User: A phenylalanine sits beside a leucine-rich stretch of helix on this target, a butterfly (Papilionoidea) GSKIP domain-containing protein. How does the starting minibinder meet it?

Target: MSEQVLDQNTWPKEAEAAINDIKKHVKTACISTALKNTNQCVYLNLTTLEDLNYCIEMSAAGFRVVGRKYDDTNLATIENMNYETPYALLNSISQKYRESFGGELMNKLLDLAKKTDG

Starting binder: SSELEEELVEILRPLSKKELAEYVRQVHERNGVSEEEVERQVREVREAIRTGRFSVRYALRVMLRAVQ

Here is the predicted structure of the unmutated complex.
Amino acid sequence: MSEQVLDQNTWPKEAEAAINDIKKHVKTACISTALKNTNQCVYLNLTTLEDLNYCIEMSAAGFRVVGRKYDDTNLATIENMNYETPYALLNSISQKYRESFGGELMNKLLDLAKKTDG
Amino acid sequence: SSELEEELVEILRPLSKKELAEYVRQVHERNGVSEEEVERQVREVREAIRTGRFSVRYALRVMLRAVQ
């Protein structure tokens, strides 16, 4: 049974999917152009709804904050908290993300309740 | 299931079980459910997680209780 292996050519596609999933609940999310992706990782630059900036490393270990400004990896040697998903990371660092995601969830639940109210 | 239900399942699918439990809490709180009832709903979800009877669709059903 073969395993899927991500590399420098496939990490950007996975990163764009993650960005697309979170983009309406943050101010900015994009792949870093200043930091080169590798066979092991890709870097994202993120601005939360609180206007806080982060550089995020995406790898097989998950999502990790590596800097507190764009294209910055100063925290890479001391930060060891990896999140399984971009949602887990954002739930941890952004209260406004939690509120925005929760609001969308509530709106969709209300819509579903109306549809089943036949 | 409806297209909207499937959309909700897809939105919730990437979330961890811990995150789903926290969103169950948030949904019930937003609808003005008493603190006692919120805790009861969250405890039910956490028990389902512990005993292996948890699914995304189960979490969705518990969330829907708050709005129905």

Reply: Binder helices 1, 2 and 4 gather around the target's Phe101, Leu105, Met106, Leu109 and Leu112. Residues numbered above 68 belong to the target, and lower ones to the binder unless stated. All structures and effects on binding here are computed estimates, plausible but unmeasured.

User: The first candidate is Y23R/N31D/L60M. Tyr23 hydrogen-bonds to the target's Asn91 and lies against Phe101, Gly102 and Leu105. Asn31 meets Met106, and Leu60 grazes Leu109. How does it fare?

Reply: It ranks worse than the start. Arg23 keeps the hydrogen bond but leaves Gly102, Asp31 loses Met106, and Met60 still only grazes Leu109. New charges beside a nonpolar surface may be costly.

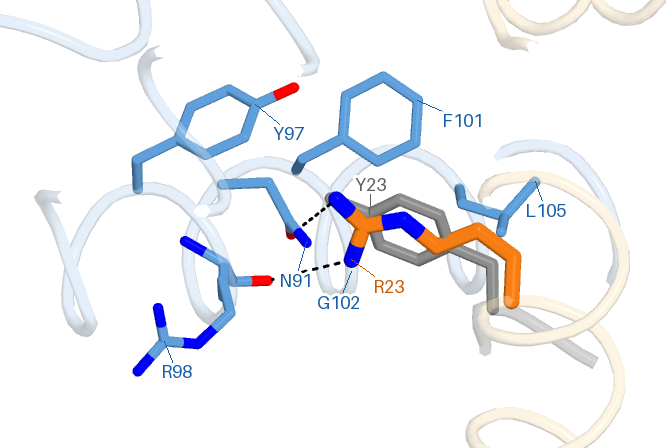
Y23R near the target's Asn91, Phe101 and Leu105, with the old side chain gray, the new one orange and target residues blue. Dashes in these pictures mark polar contacts in a single prediction; the text goes by what most predictions agree on, which may be fewer bonds.

User: What about L8V/L12R/L60M? Leu8 rests on Lys108, Leu109 and Leu112, Leu12 on Leu105, and Leu60 skims Leu109.

Reply: This ranks far worse, with no reliable placement on the target. Shortening one leucine and swapping another for a charge probably disrupts the hydrophobic face of helix 1.

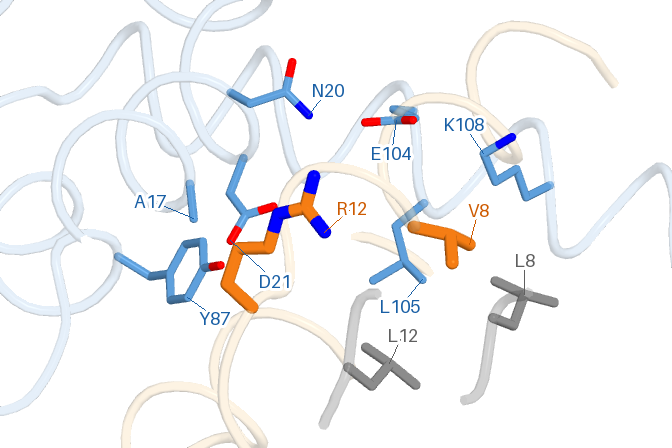
L8V/L12R laid onto the earlier pose, near the target's Leu105 and Lys108.

User: Y23F/V67I removes the hydroxyl from Tyr23, Asn91's partner, and enlarges Val67, which touches Leu109 and Leu110. The result?

Reply: A worse ranking. Phe23 loses Asn91 and Gly102, although Ile67 adds Met106. A wholly nonpolar side chain may suit position 23 poorly, since it has polar neighbors too.

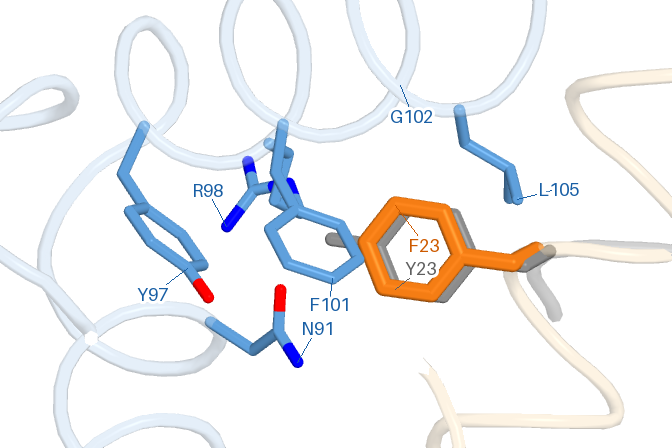
Y23F beside the target's Asn91, Phe101 and Leu105.

User: And L4R/E5D? Both old residues contact Leu112, and Leu4 also meets Asp111.

Reply: The candidate ranks far worse, and its binding position is uncertain. Arginine may be a poor neighbor for Leu112, and aspartate tends to weaken helices, but neither effect is isolated.

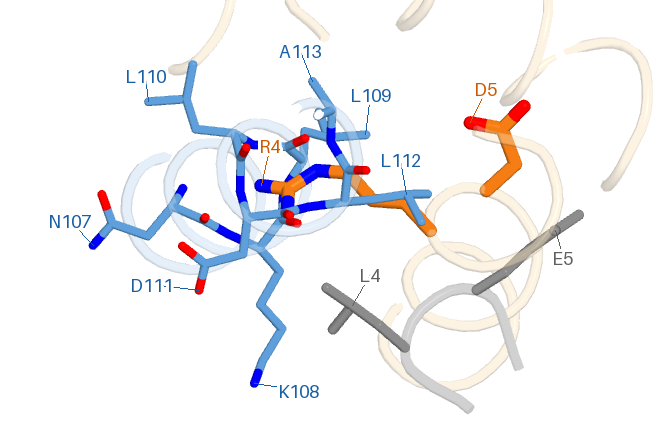
L4R/E5D overlaid on the earlier pose, by the target's Asp111 and Leu112.

User: Next is E5R/L12F/R30S. Glu5 touches Leu112 and Leu12 touches Leu105, while Arg30 lies on Met106 and hydrogen-bonds to the Glu99 backbone.

Reply: It ranks far worse than the start. Arg5 and Phe12 keep the same partners, but Ser30 loses the bond and scarcely reaches Met106. Serine is probably too short there.

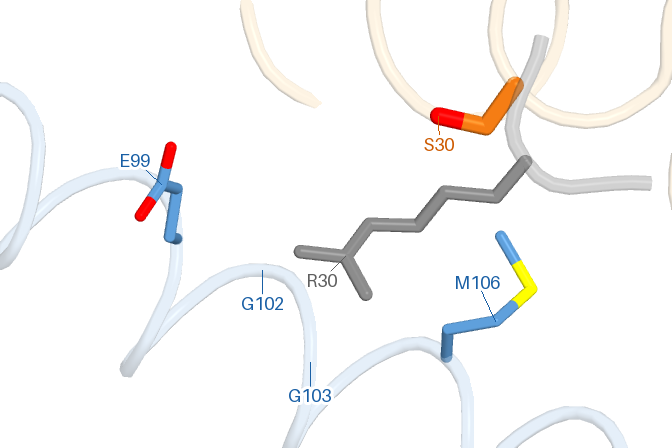
R30S near the target's Glu99 and Met106.

User: How about I11M/Y23Q? Ile11 contacts Phe101 and Lys108, and Tyr23 spans Asn91, Phe101, Gly102 and Leu105.

Reply: This pair ranks better and becomes the running best. Met11 adds Glu104 and Leu105, plausibly because its flexible, unbranched chain follows the target helix. Gln23 retains Phe101 and Leu105, and Glu19 gains a hydrogen bond to Thr85. The bonds to Asn91 and Glu99 disappear, so neither seems essential.

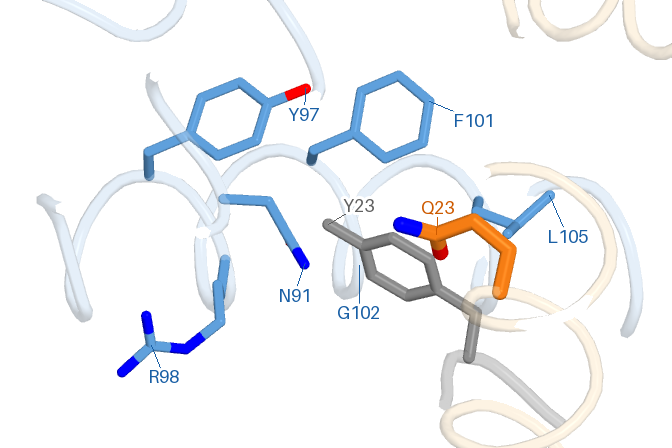
Y23Q among the target's Asn91, Phe101 and Leu105.

User: What does V27F/N31I do? Val27 sits against Leu105, Met106 and Leu109, and Asn31 against Met106.

Reply: It ranks about the same and is not kept. Phe27 gives up Leu105, as does Gln23, while Ile31 stays on Met106. The added hydrophobic bulk seems to rearrange the packing without improving it.

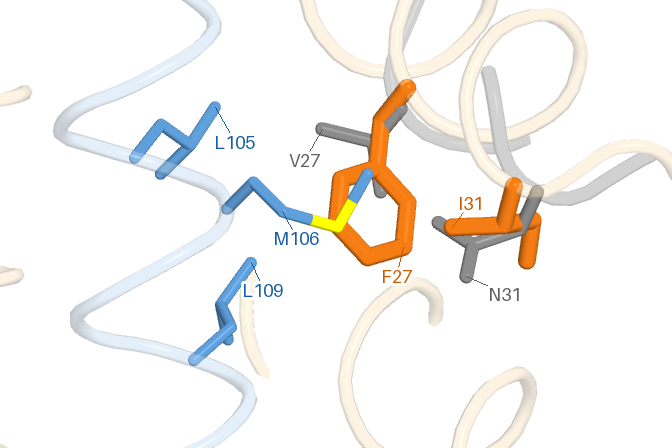
V27F/N31I facing the target's Leu105, Met106 and Leu109.

User: Then K18R/E19D. Lys18 has no stable target partner, while Glu19 hydrogen-bonds to Thr85 and touches Ala88.

Reply: The candidate ranks better, so both substitutions carry forward. Asp19 keeps Thr85 but leaves Ala88, and Arg18 just brushes Glu84. Ser16 now hydrogen-bonds to Glu84, and Pro14 meets the target's Asp21. The shorter acid may let this edge settle closer.

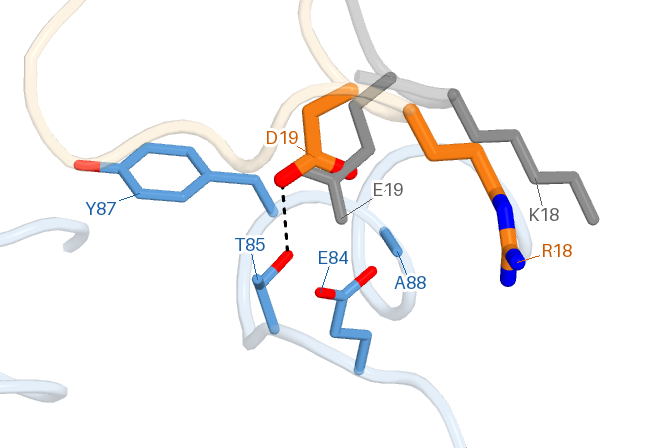
K18R/E19D by the target's Glu84, Thr85 and Ala88.

User: And R18M/R30L? Arg18 brushes Glu84. Arg30 now covers Gly102 and Met106 and hydrogen-bonds to the Arg98 backbone.

Reply: That ranks worse than the running best. Met18 finds no partner, Leu30 keeps only Met106, and the Ser16 bond to Glu84 vanishes. Losing arginine's reach and polar tip could matter at either position.

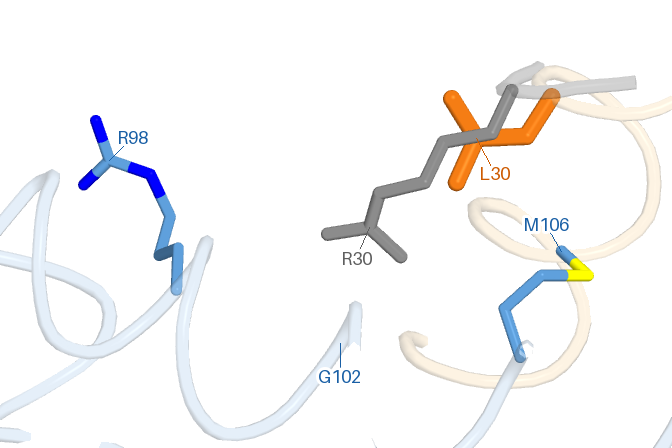
R30L near the target's Arg98, Gly102 and Met106.

User: K17R/D19E/R30K conserves every charge. Lys17 has no steady contact, Asp19 bonds to Thr85, and Arg30 reaches Arg98, Gly102 and Met106. What happens?

Reply: It ranks worse. Arg17 stays unengaged, Glu19 regains Ala88, Lys30 holds only Met106, and Ser16 again loses Glu84. Side-chain shape apparently matters beyond charge.

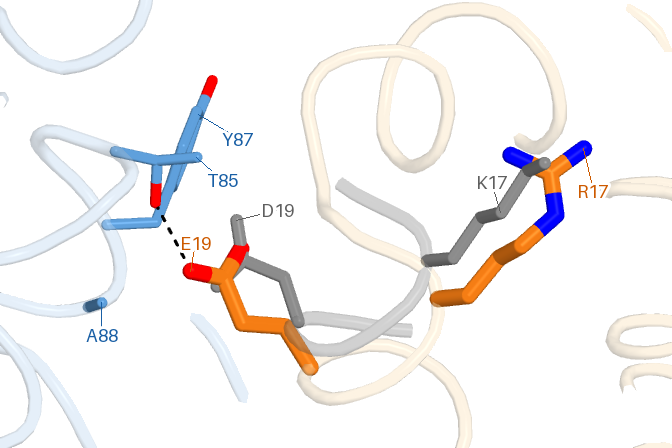
K17R/D19E, with the target's Thr85, Tyr87 and Ala88.

User: What of M11F/D19E/V62I? Met11 lies along Phe101, Glu104, Leu105 and Lys108, Asp19 bonds to Thr85, and Val62 has no lasting target contact.

Reply: The ranking is far worse. Phe11 keeps methionine's partners, Glu19 adds Tyr87 and a backbone bond to Ala88, and Ile62 stays off the target. Elsewhere, Leu8 loses Leu112 and Asn31 loses Met106. The contacts don't explain so large a drop, though a rigid ring may fit less easily.

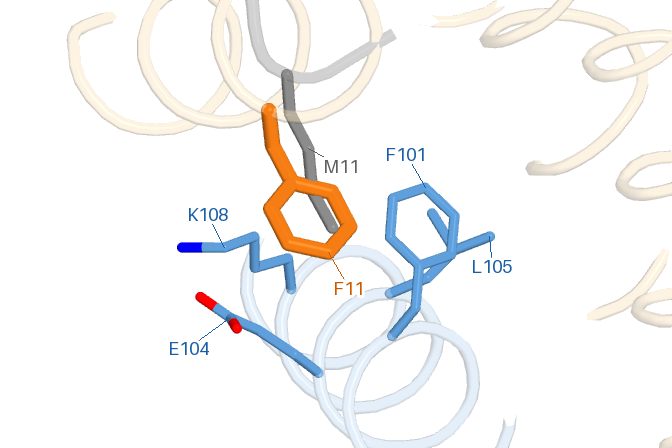
M11F against the target's Phe101, Glu104, Leu105 and Lys108.

User: In Q23I/Q68E, the old Gln23 touches Phe101 and Leu105, and Gln68 hydrogen-bonds to Thr116. Where does it land?

Reply: It ranks worse. Ile23 trades both partners for Tyr87, Glu68 disengages, and Val27 loses Leu105. Isoleucine's branching may shift helix 2 away from the central patch.

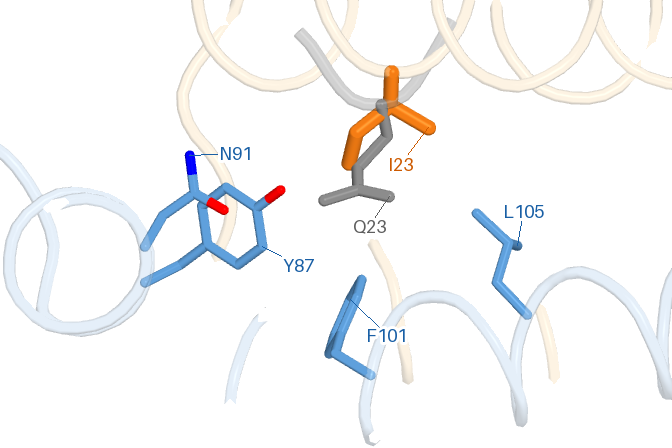
Q23I near the target's Tyr87, Phe101 and Leu105.

User: And L4K/L8Y/Q23W? Leu4 contacts Asp111, Leu112 and Lys115, Leu8 contacts Lys108, Leu109 and Leu112, and Gln23 meets Phe101 and Leu105.

Reply: This one ranks worse. Lys4 forms a salt bridge with Asp111, Tyr8 hydrogen-bonds to it, and Trp23 adds Arg98 and Gly102. However, position 4 loses Leu112, position 8 loses Leu109, and Glu7's salt bridge to Lys108 breaks. The new polar bonds probably cannot repay those losses.

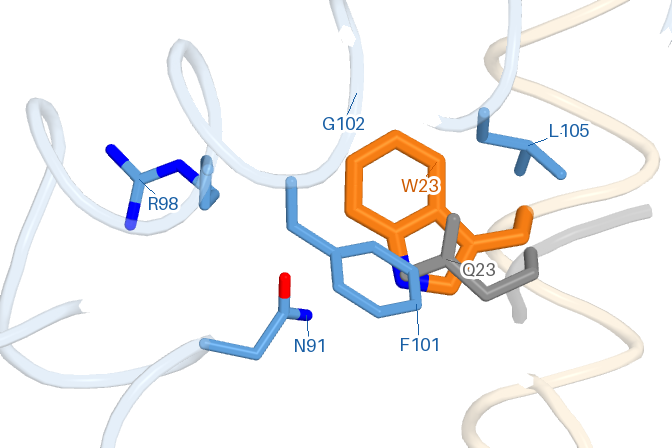
Q23W beside the target's Arg98, Phe101, Gly102 and Leu105.

User: How does S2N/L64F compare? Ser2 grazes Leu112, and Leu64 rests on Leu109 and Leu112.

Reply: It ranks level with the running best, which stays. Asn2 has no steady partner, and Phe64 exchanges Leu109 for Ala113, perhaps an even trade of nonpolar surface.

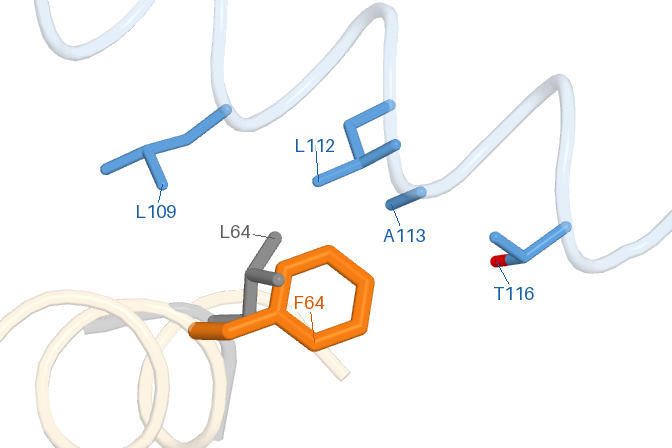
L64F by the target's Leu109, Leu112 and Ala113.

User: What about L4M/E7L/L15Y? Leu4 meets Asp111, Leu112 and Lys115, Glu7 pairs with Lys108, and Leu15 touches Tyr87 and Phe101.

Reply: It ranks far worse. Met4 loses Lys115 and Leu7 leaves Lys108, while Tyr15 keeps its partners and adds a hydrogen bond to Tyr97. Losing all contact at position 7 may contribute, as may crowding by the tyrosine.

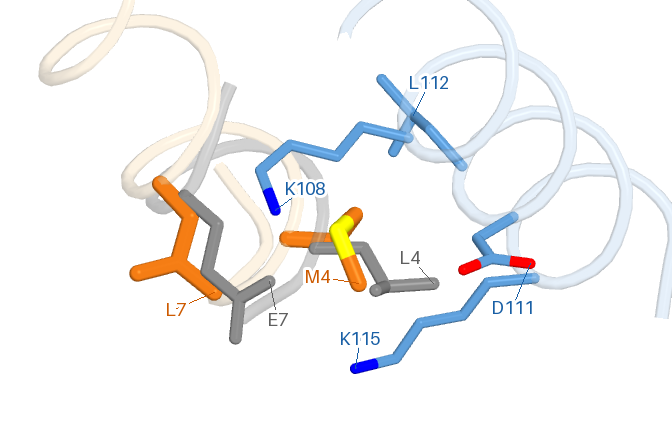
L4M/E7L near the target's Lys108, Asp111, Leu112 and Lys115.

User: Now L4A/L15M/L60Y. Leu4 and Leu15 have those same partners, and Leu60 skims Leu109 and Leu112.

Reply: This ranks better and becomes the running best. Ala4 touches only Leu112, Met15 retains Tyr87 and Phe101, and Tyr60 now lies against Leu112, which Glu5 and Leu8 release. Helix-friendly alanine may make room for the tyrosine, though no substitution can take sole credit.

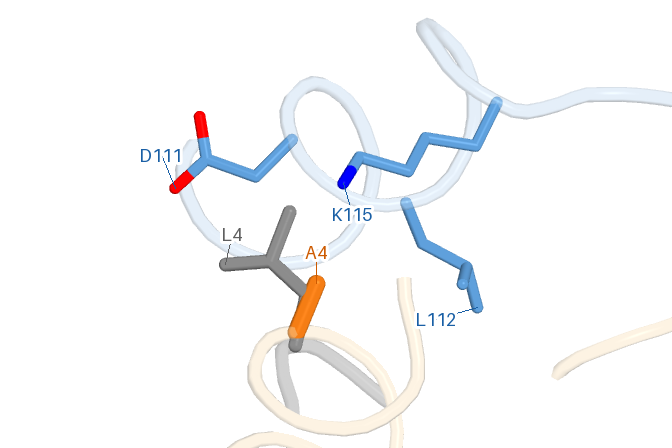
L4A beside the target's Asp111, Leu112 and Lys115.

User: And L12F/R30L? Leu12 now only grazes Leu105, and Arg30 lies over Gly102 and Met106.

Reply: The pair ranks worse. Phe12 makes fuller contact with Leu105, but Leu30 hardly reaches Met106. Arg30 has no hydrogen bond to the target in the running best, so its length may be what counts.

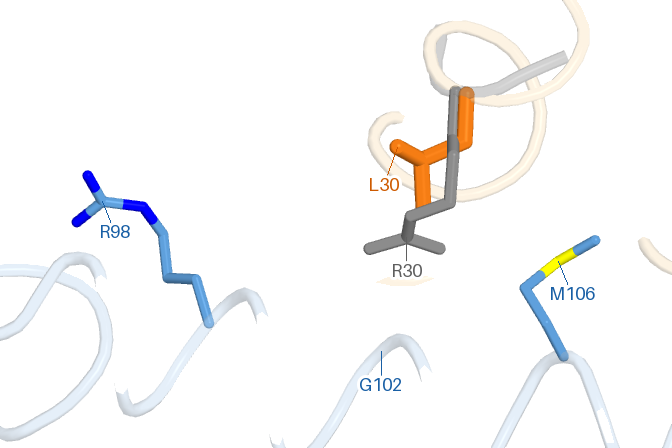
R30L, with the target's Gly102 and Met106.

User: What happens with E5D/E7I? Glu5 brushes Leu112, and Glu7 forms the Lys108 salt bridge.

Reply: The ranking is essentially unchanged, so neither is adopted. Asp5 still brushes Leu112, and Ile7 leans on Lys108. Packing against lysine's carbon chain may replace the salt bridge. This tolerance of E5D also points toward L4R in the earlier L4R/E5D result, although the background differs.

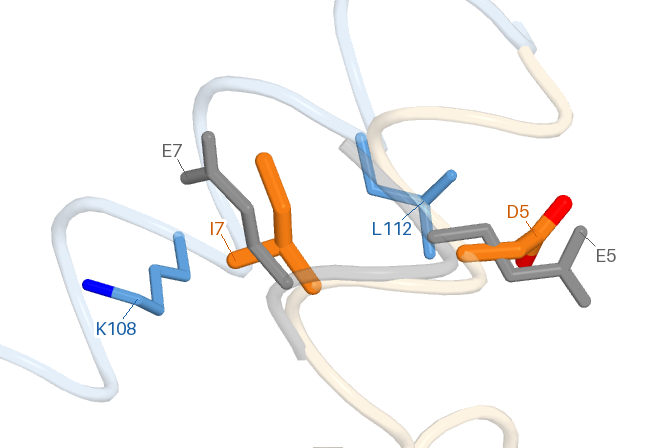
E5D/E7I near the target's Lys108 and Leu112.

User: Which design comes out on top?

Reply: The one carrying L4A/I11M/L15M/K18R/E19D/Y23Q/L60Y. It ranks far better than the start, with a confidently predicted interface.

Final binder: SSEAEEELVEMLRPMSKRDLAEQVRQVHERNGVSEEEVERQVREVREAIRTGRFSVRYAYRVMLRAVQ

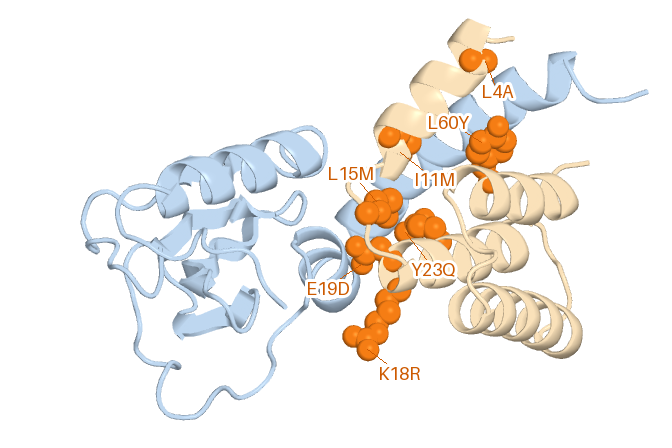
The final complex, with the target pale blue, the binder pale orange and side chains that differ from the start as orange spheres.

User: So what does this target want from a binder?

Reply: The predictions favor well-fitted nonpolar cover of its helix, with polar contacts at the edge, though every substitution was judged alongside others. Around the target's Phe101 and Leu105, they favor flexible Met11, Met15 and Gln23. Val27, Met63 and Leu64 cover Leu109, small Ala4 and aromatic Tyr60 share Leu112, and long Arg30 reaches Gly102 and Met106. At the edge, short Asp19 bonds to Thr85 and Ser16 to Glu84, while position 7 can meet Lys108 through charge or packing.

They disfavor positive charge at position 4, rings at 11, 15 or 23, glutamate in place of Asp19, and the tested replacements of Leu8, Leu12 and Arg30. Extra hydrogen bonds do not reliably improve predicted binding, especially when they come at the cost of packing on the target's leucines.